Editing a minibinder against a putative lumazine-binding protein

An arginine on one strand of the target, a putative lumazine-binding protein from Bacteroidota, faced a cluster of side chains from a 93-residue minibinder. Nearby, a binder loop reached into a largely hydrophobic patch. All structures and binding outcomes here were predicted by computer, not measured.

Target sequence: MKKLVLILALTLCFDCFSQEVENMEVEAVETVVNQFFEALEKQDTVLLKQVAFMEGQIWTVNNTVSPPRHRMRFFTDDLKSLISKNSYLETAKSMDVKIHVGMAMAWVPYEFRLNGEFSHCGVDVFTLVKKEDAWKIVNLSYTIDKEGCDHGV

Starting binder: DDDDDSEYSVKLRVLVEPADGSEPEIRNVYFPKNFDPLKDVNKTVLLEVDGEEKEAIVLAVAQTMFGGEILVKDKDGKEYYVEVDGEDMDKLN

Predicted complex (target, then binder):
Amino acid sequence: MKKLVLILALTLCFDCFSQEVENMEVEAVETVVNQFFEALEKQDTVLLKQVAFMEGQIWTVNNTVSPPRHRMRFFTDDLKSLISKNSYLETAKSMDVKIHVGMAMAWVPYEFRLNGEFSHCGVDVFTLVKKEDAWKIVNLSYTIDKEGCDHGV
Amino acid sequence: DDDDDSEYSVKLRVLVEPADGSEPEIRNVYFPKNFDPLKDVNKTVLLEVDGEEKEAIVLAVAQTMFGGEILVKDKDGKEYYVEVDGEDMDKLN
């Protein structure tokens, strides 16, 4: 009877440990996404290089024109533009992270302020991979919207 | 410093894409001093095509993350997207 109770307690502890590991991975991904926003705000090129693959792609969907336009750039292009007289502030309204074995996706409704004023909103979609025990951004796709900025859900 | 000389005083080399789907090219575009590519709809820019400067009116503006993309239309009705990156934004300020 005591050995059976001990076996049941060990299996329950294993389930709690597995959930804790999953929560830690979600928090690690969220940290990297927030560090990307920090790199924009602080204009920190070193932090940008740490959190993203420079050969990674950025795709935009500009919904402020009809029909919507698509453009692509690389994170290396952002290094050239990051240090500026302008002030950038990207704020996440929420963040939904999905993880599958060394890959993650983050769905992040956002608002962007330029020099303290509202510029646009949209949704960021980050794709991340785990390399050498660290999460890094390999792709960012996002919309540029000026209306419907409550689509955070 | 007369008004005509200062009106298009900022020359940028920027990506220009015809809206008809033709290949984008880097072209000279001349902007008014203090032109705001995020706000200045109905302003005129000079688009250099085949060694000639063409007036084009700004129809729409949008921010990219560090810069802007403007839609312009020349007098022949041809439309172009003009991309202004973050470095170029600093030159307009």

That arginine was R69, with R71 beside it. Each candidate edited the template, the best binder so far.

The first candidate combined L15V, E69M, G86T and N93I. Binder E69 had formed salt bridges with target R69 and R71; the others barely reached the target. Predicted binding was far weaker, with no reliable pose. Losing the charge was a plausible cause.

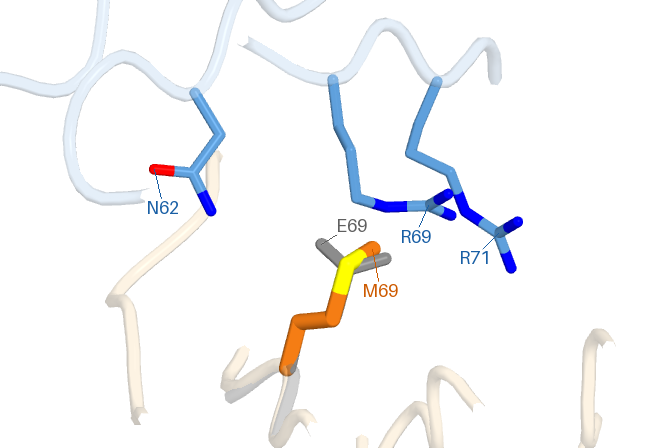
E69M overlaid on the template's pose near target R69 and R71, with the old side chain gray, the new orange and target residues blue. In every panel, a dashed line is a polar contact in that particular model; the description keeps to bonds found in a majority of the models.

E69Q changed that arginine-pairing glutamate alone. It ranked far lower and could not be placed confidently. Glutamine has nearly the same shape but is neutral, suggesting that the charge mattered.

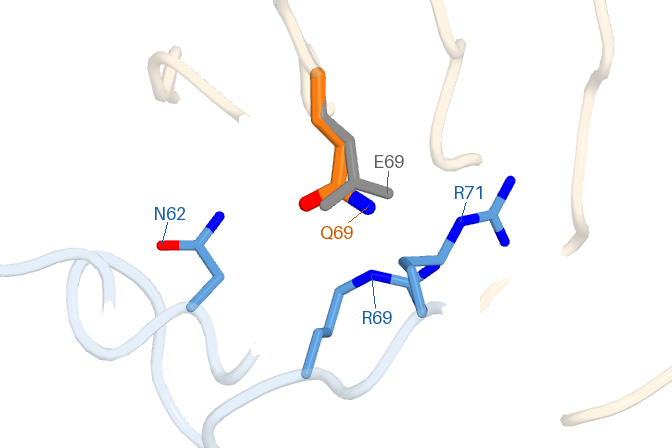
E69Q overlaid on the template's pose near target R69 and R71.

D90N altered a helix residue that touched target S84 and K85. Predicted binding was stronger, and this became the template. Binder N90 hydrogen-bonded to target I83's backbone, while binder T64's backbone bonded to target Y142. An amide can donate hydrogen bonds, which may suit this loop's carbonyls.

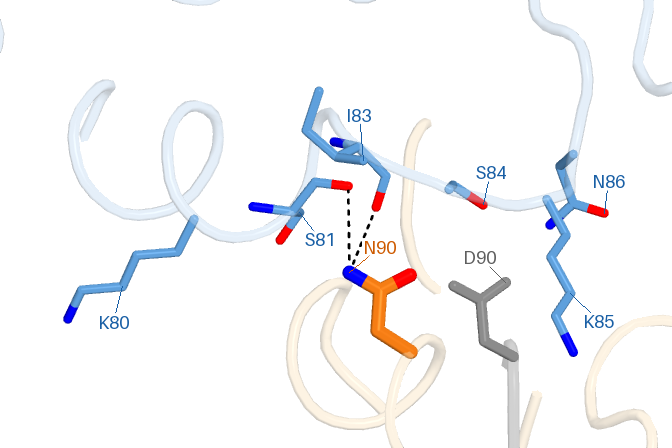
D90N beside target I83, S84 and K85.

F66W enlarged the loop phenylalanine nestled among target L40, D78, S81, L82 and Y88. It underperformed in silico. Tryptophan kept those neighbors and hydrogen-bonded to D78, but binder T64 lost target Y142. The larger ring perhaps displaced the loop.

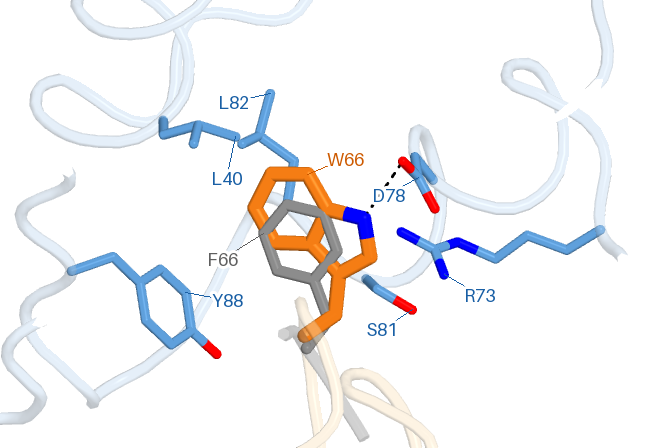
F66W among target L40, D78, L82 and Y88.

Next, F66W came with L15F, E69D and N93S. Binder F66 had filled its pocket and E69 bridged both arginines, while L15 and N93 were peripheral. The candidate ranked lower. Binder D69 bridged only target R69, and the Y142 bond disappeared again; tryptophan could account for the decline.

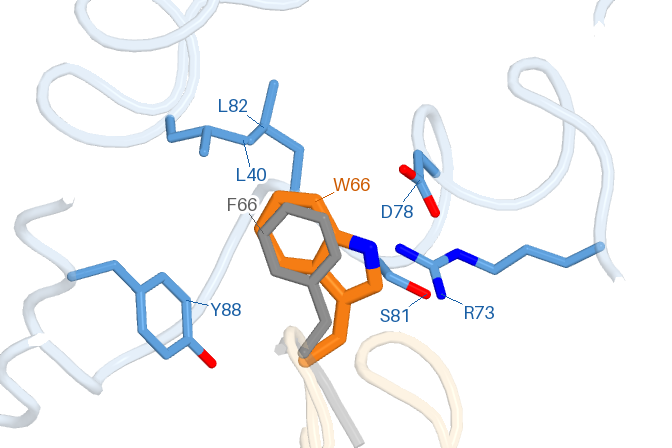
F66W near target D78, S81 and Y88.

F66K put lysine in place of the pocket's ring. Predicted binding weakened. Lysine hydrogen-bonded to target S81 and D78's backbone but lost L82, so polar contacts apparently could not replace the ring's fit.

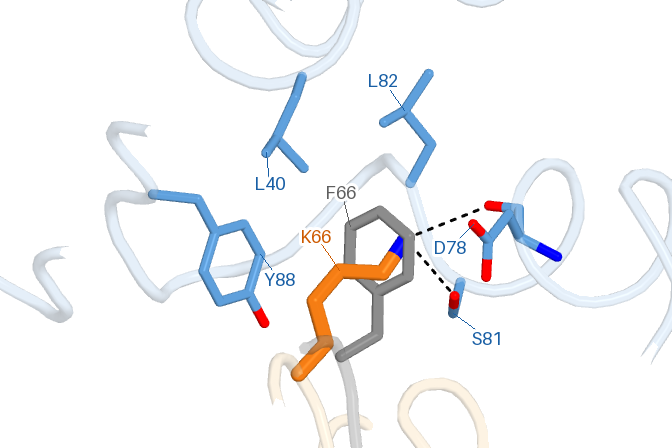
F66K near target D78, S81 and L82.

E17A, L38K, Q63W and F66M came together. Binder E17 had paired with both arginines, L38 grazed target L114, Q63 lay against target F112, L114 and H120, and F66 occupied its pocket. The set ranked lower. Binder K38 gained a salt bridge to target E117, but M66 touched only target R73 and D78, and A17 formed no salt bridge. Either loss might have outweighed the gain.

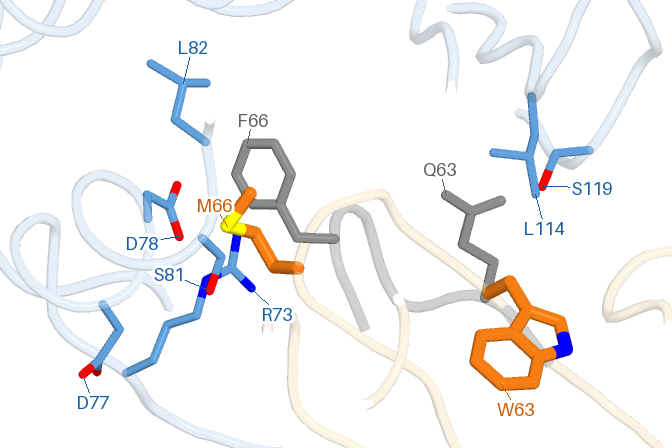
F66M and Q63W with target R73, D78, L114 and S119.

E17L, F66P, E69K and E87L replaced two arginine partners, the pocket ring and a glutamate touching target K80 and S81. The candidate badly underperformed in silico, without a dependable pose. Lysine facing arginines would be expected to repel, though any edit could have contributed.

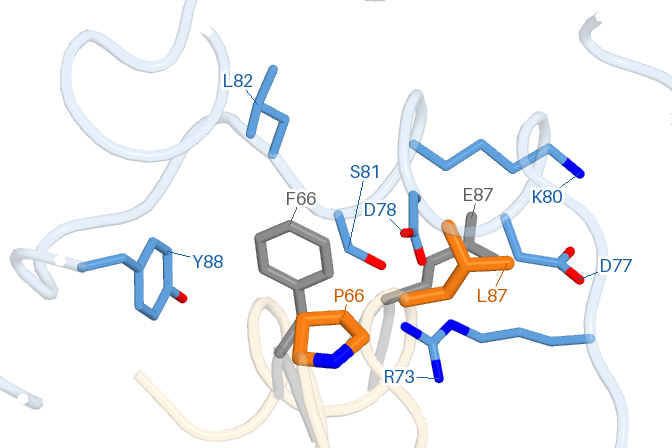
F66P and E87L overlaid on the template's pose near target K80, S81 and Y88.

Another candidate carried L47V, Q63V, E69D and Y81F. Binder L47 had no steady contact, Q63 lay on the patch around target H120, and E69 and Y81 both met target R69. It ranked higher and became the template. In a shifted pose, binder V63 packed against target T64, H120 and I144, while D69 kept the R69 salt bridge. Compact hydrophobic packing may have helped, but no edit was isolated.

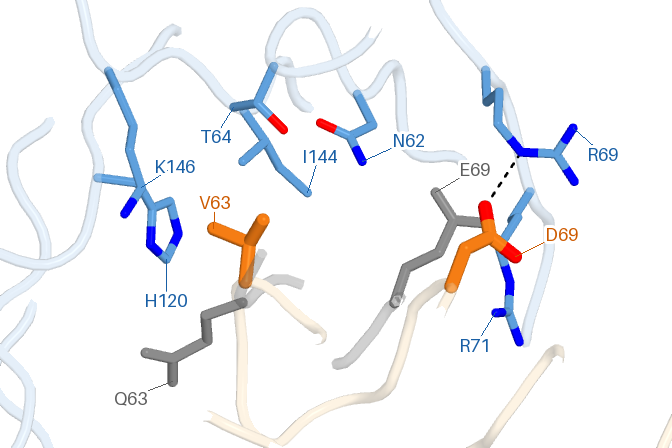
Q63V and E69D with target R69, H120 and I144.

E17Q, L38F, D69R and E83V changed the binder's acidic partners of target R69 and R71, plus the leucine on target L114. Predicted binding was much weaker, and no trustworthy pose emerged. The arginines had probably lost their countercharge.

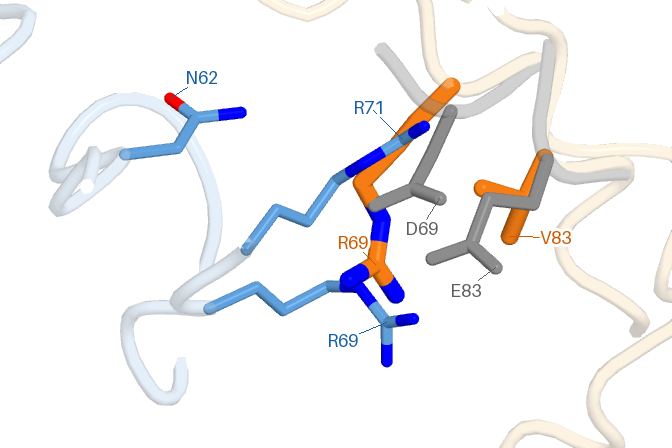
D69R and E83V overlaid on the template's pose near target R69 and R71.

F66Y, D69W, F81D and N90T altered the pocket ring, two partners of target R69, and the asparagine now bonded to target S81's backbone. This ranked far lower, with its placement uncertain. The new acid at binder position 81 apparently could not offset the other changes.

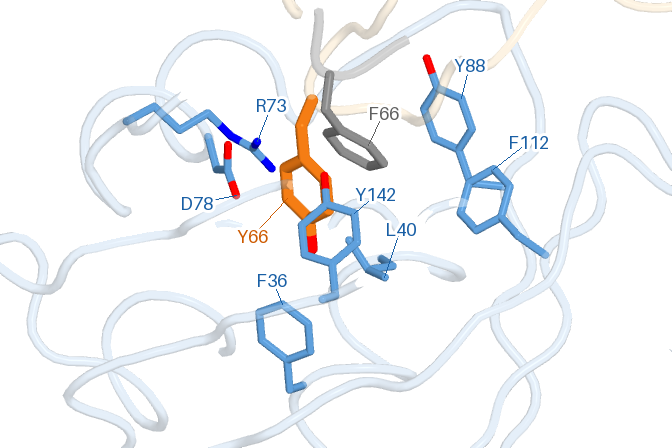
F66Y among target L40, R73, Y88 and F112.

V63H, F66H, D69W and N93L replaced residues contacting target H120, Y88, R69 and K85, respectively. The candidate fell far below the template in silico and had no credible pose. Removing the acid at binder position 69 again offered a likely explanation.

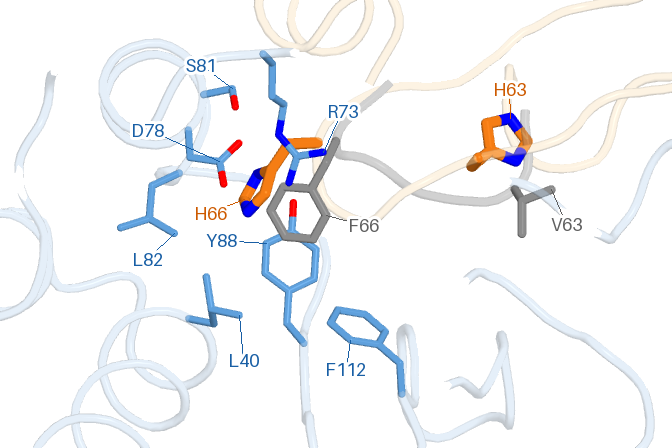
F66H and V63H overlaid on the template's pose near target L40, Y88 and F112.

E17Q, L38V, E83D and V84D followed. Binder E17 had paired with target R69, L38 touched target L114, and E83 and V84's backbone held target R71. Predicted binding dropped sharply, leaving no reliable pose. Binder D69 was intact, so that acid alone seemed insufficient; the changes on the strand facing R71 were possible causes.

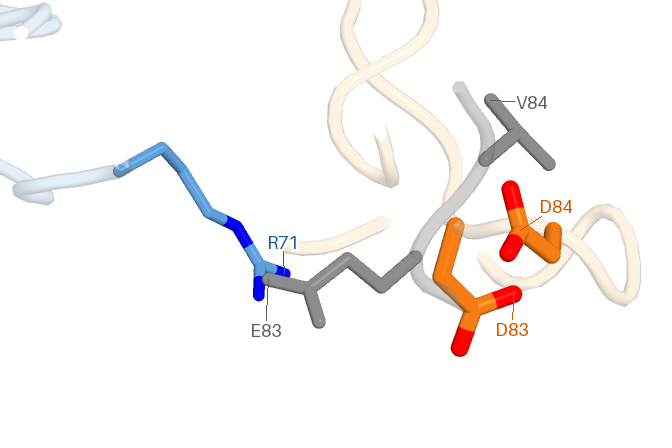
E83D and V84D beside target R71.

N90D restored aspartate where asparagine bonded to target S81's backbone. It ranked lower. The bond moved to target S84, the pose shifted, and binder V63 lost its packing, supporting a preference for the amide.

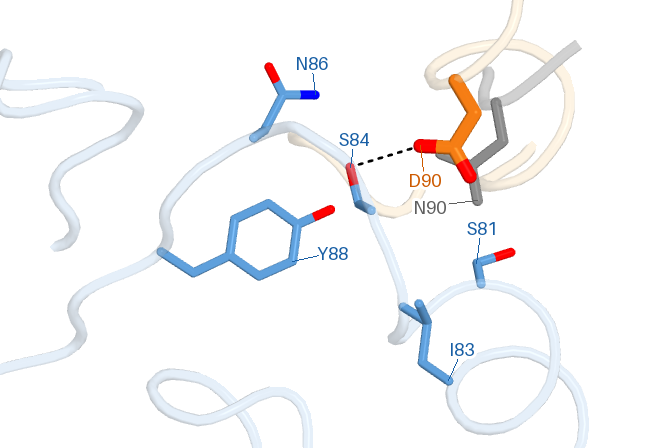
N90D near target S81 and S84.

F81Y returned a hydroxyl to the ring resting on target R69. It outperformed the template in silico and replaced it. Tyrosine packed on the same arginine, so the contacts did not explain the gain.

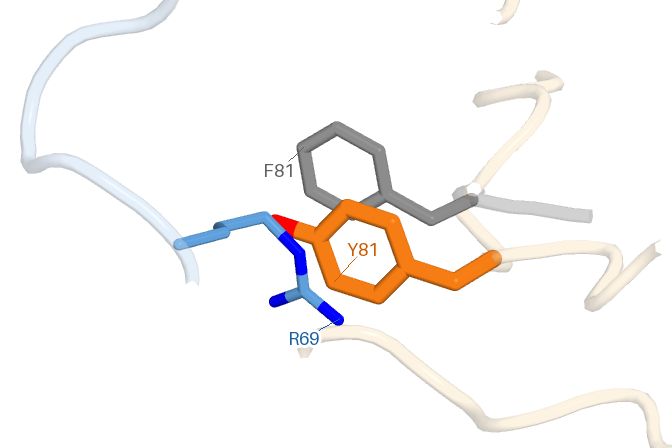
F81Y against target R69.

E17T, M65L, G68A and Y81F were then combined. Binder E17 and G68 barely reached the arginines, M65 touched target Y88 and L114, and Y81 lay on target R69. Predicted binding strengthened, making this the template. The pose shifted: binder L65 packed on target L40 and F112, F81 added target V65, and L38 added target E117 and S119. Better hydrophobic fit perhaps outweighed losing the hydroxyl, though credit could not be assigned.

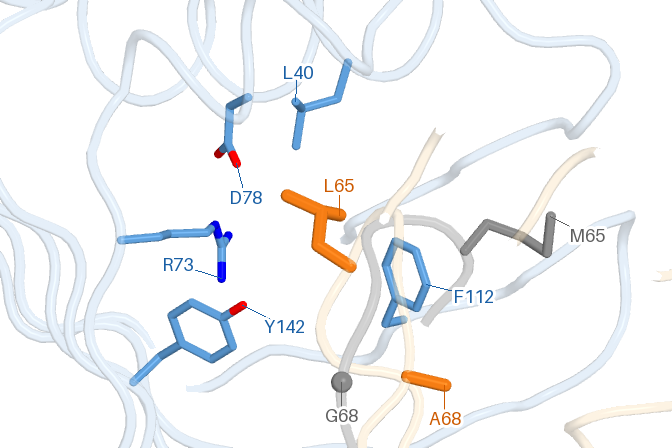
M65L and G68A near target L40, R73 and F112, with the old binder overlaid on the new pose.

V63L lengthened the valine that touched target L114 and bonded through its backbone to target H120. The candidate underperformed in silico. Leucine kept L114 but lost the bond, perhaps because its extra length disturbed the strand.

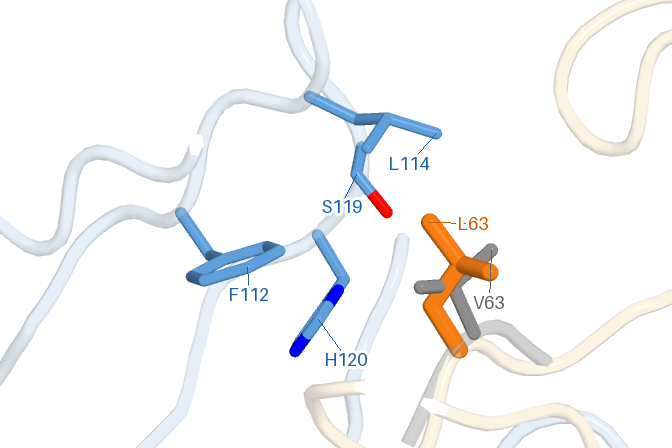
V63L near target L114 and H120.

T64V removed the hydroxyl from the binder threonine that touched target I144 and made a backbone bond to target Y142. It ranked lower. Valine packed on target T60, R71 and I144, but the backbone bonds to Y142 and H120 vanished, suggesting that threonine helped position the loop.

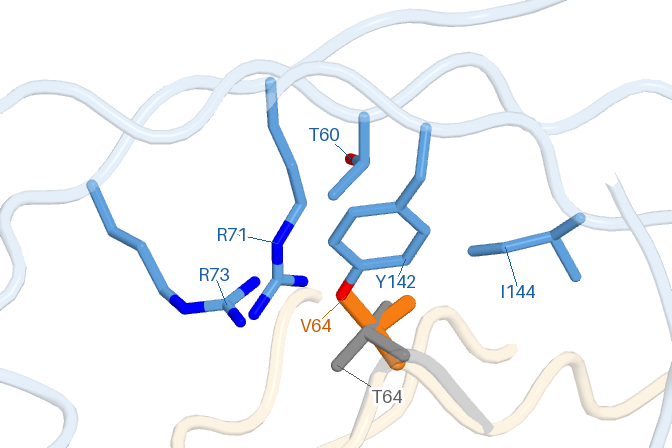
T64V among target R71, Y142 and I144.

The best design carried E17T, L47V, Q63V, M65L, G68A, E69D, Y81F and D90N. It ranked far higher than the start, with a confidently predicted interface.

Final binder: DDDDDSEYSVKLRVLVTPADGSEPEIRNVYFPKNFDPLKDVNKTVLVEVDGEEKEAIVLAVAVTLFGADILVKDKDGKEYFVEVDGEDMNKLN

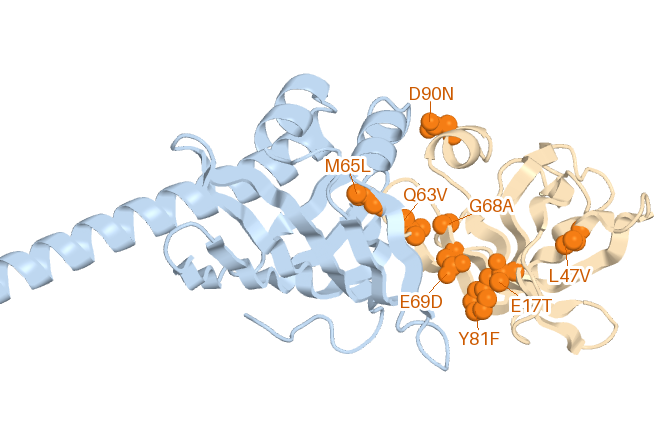
The final complex, with the target pale blue, the binder pale orange and changed side chains as orange spheres.

For this target, the predictions favored acids facing R69 and R71, above all at binder position 69, supported by binder E83. They also favored an aromatic ring on R69 from position 81, where tyrosine beat phenylalanine in the direct comparison. The pocket lined by target L40, L82 and Y88 preferred phenylalanine at binder position 66, with L65 covering target F112. Binder V63 and T64 suited backbone bonding to target H120 and Y142, and asparagine at position 90 suited the target loop around S84. The predictions argued against neutral or positive residues at binder position 69, larger or polar replacements at 66, leucine at 63, valine at 64 and aspartate at 90.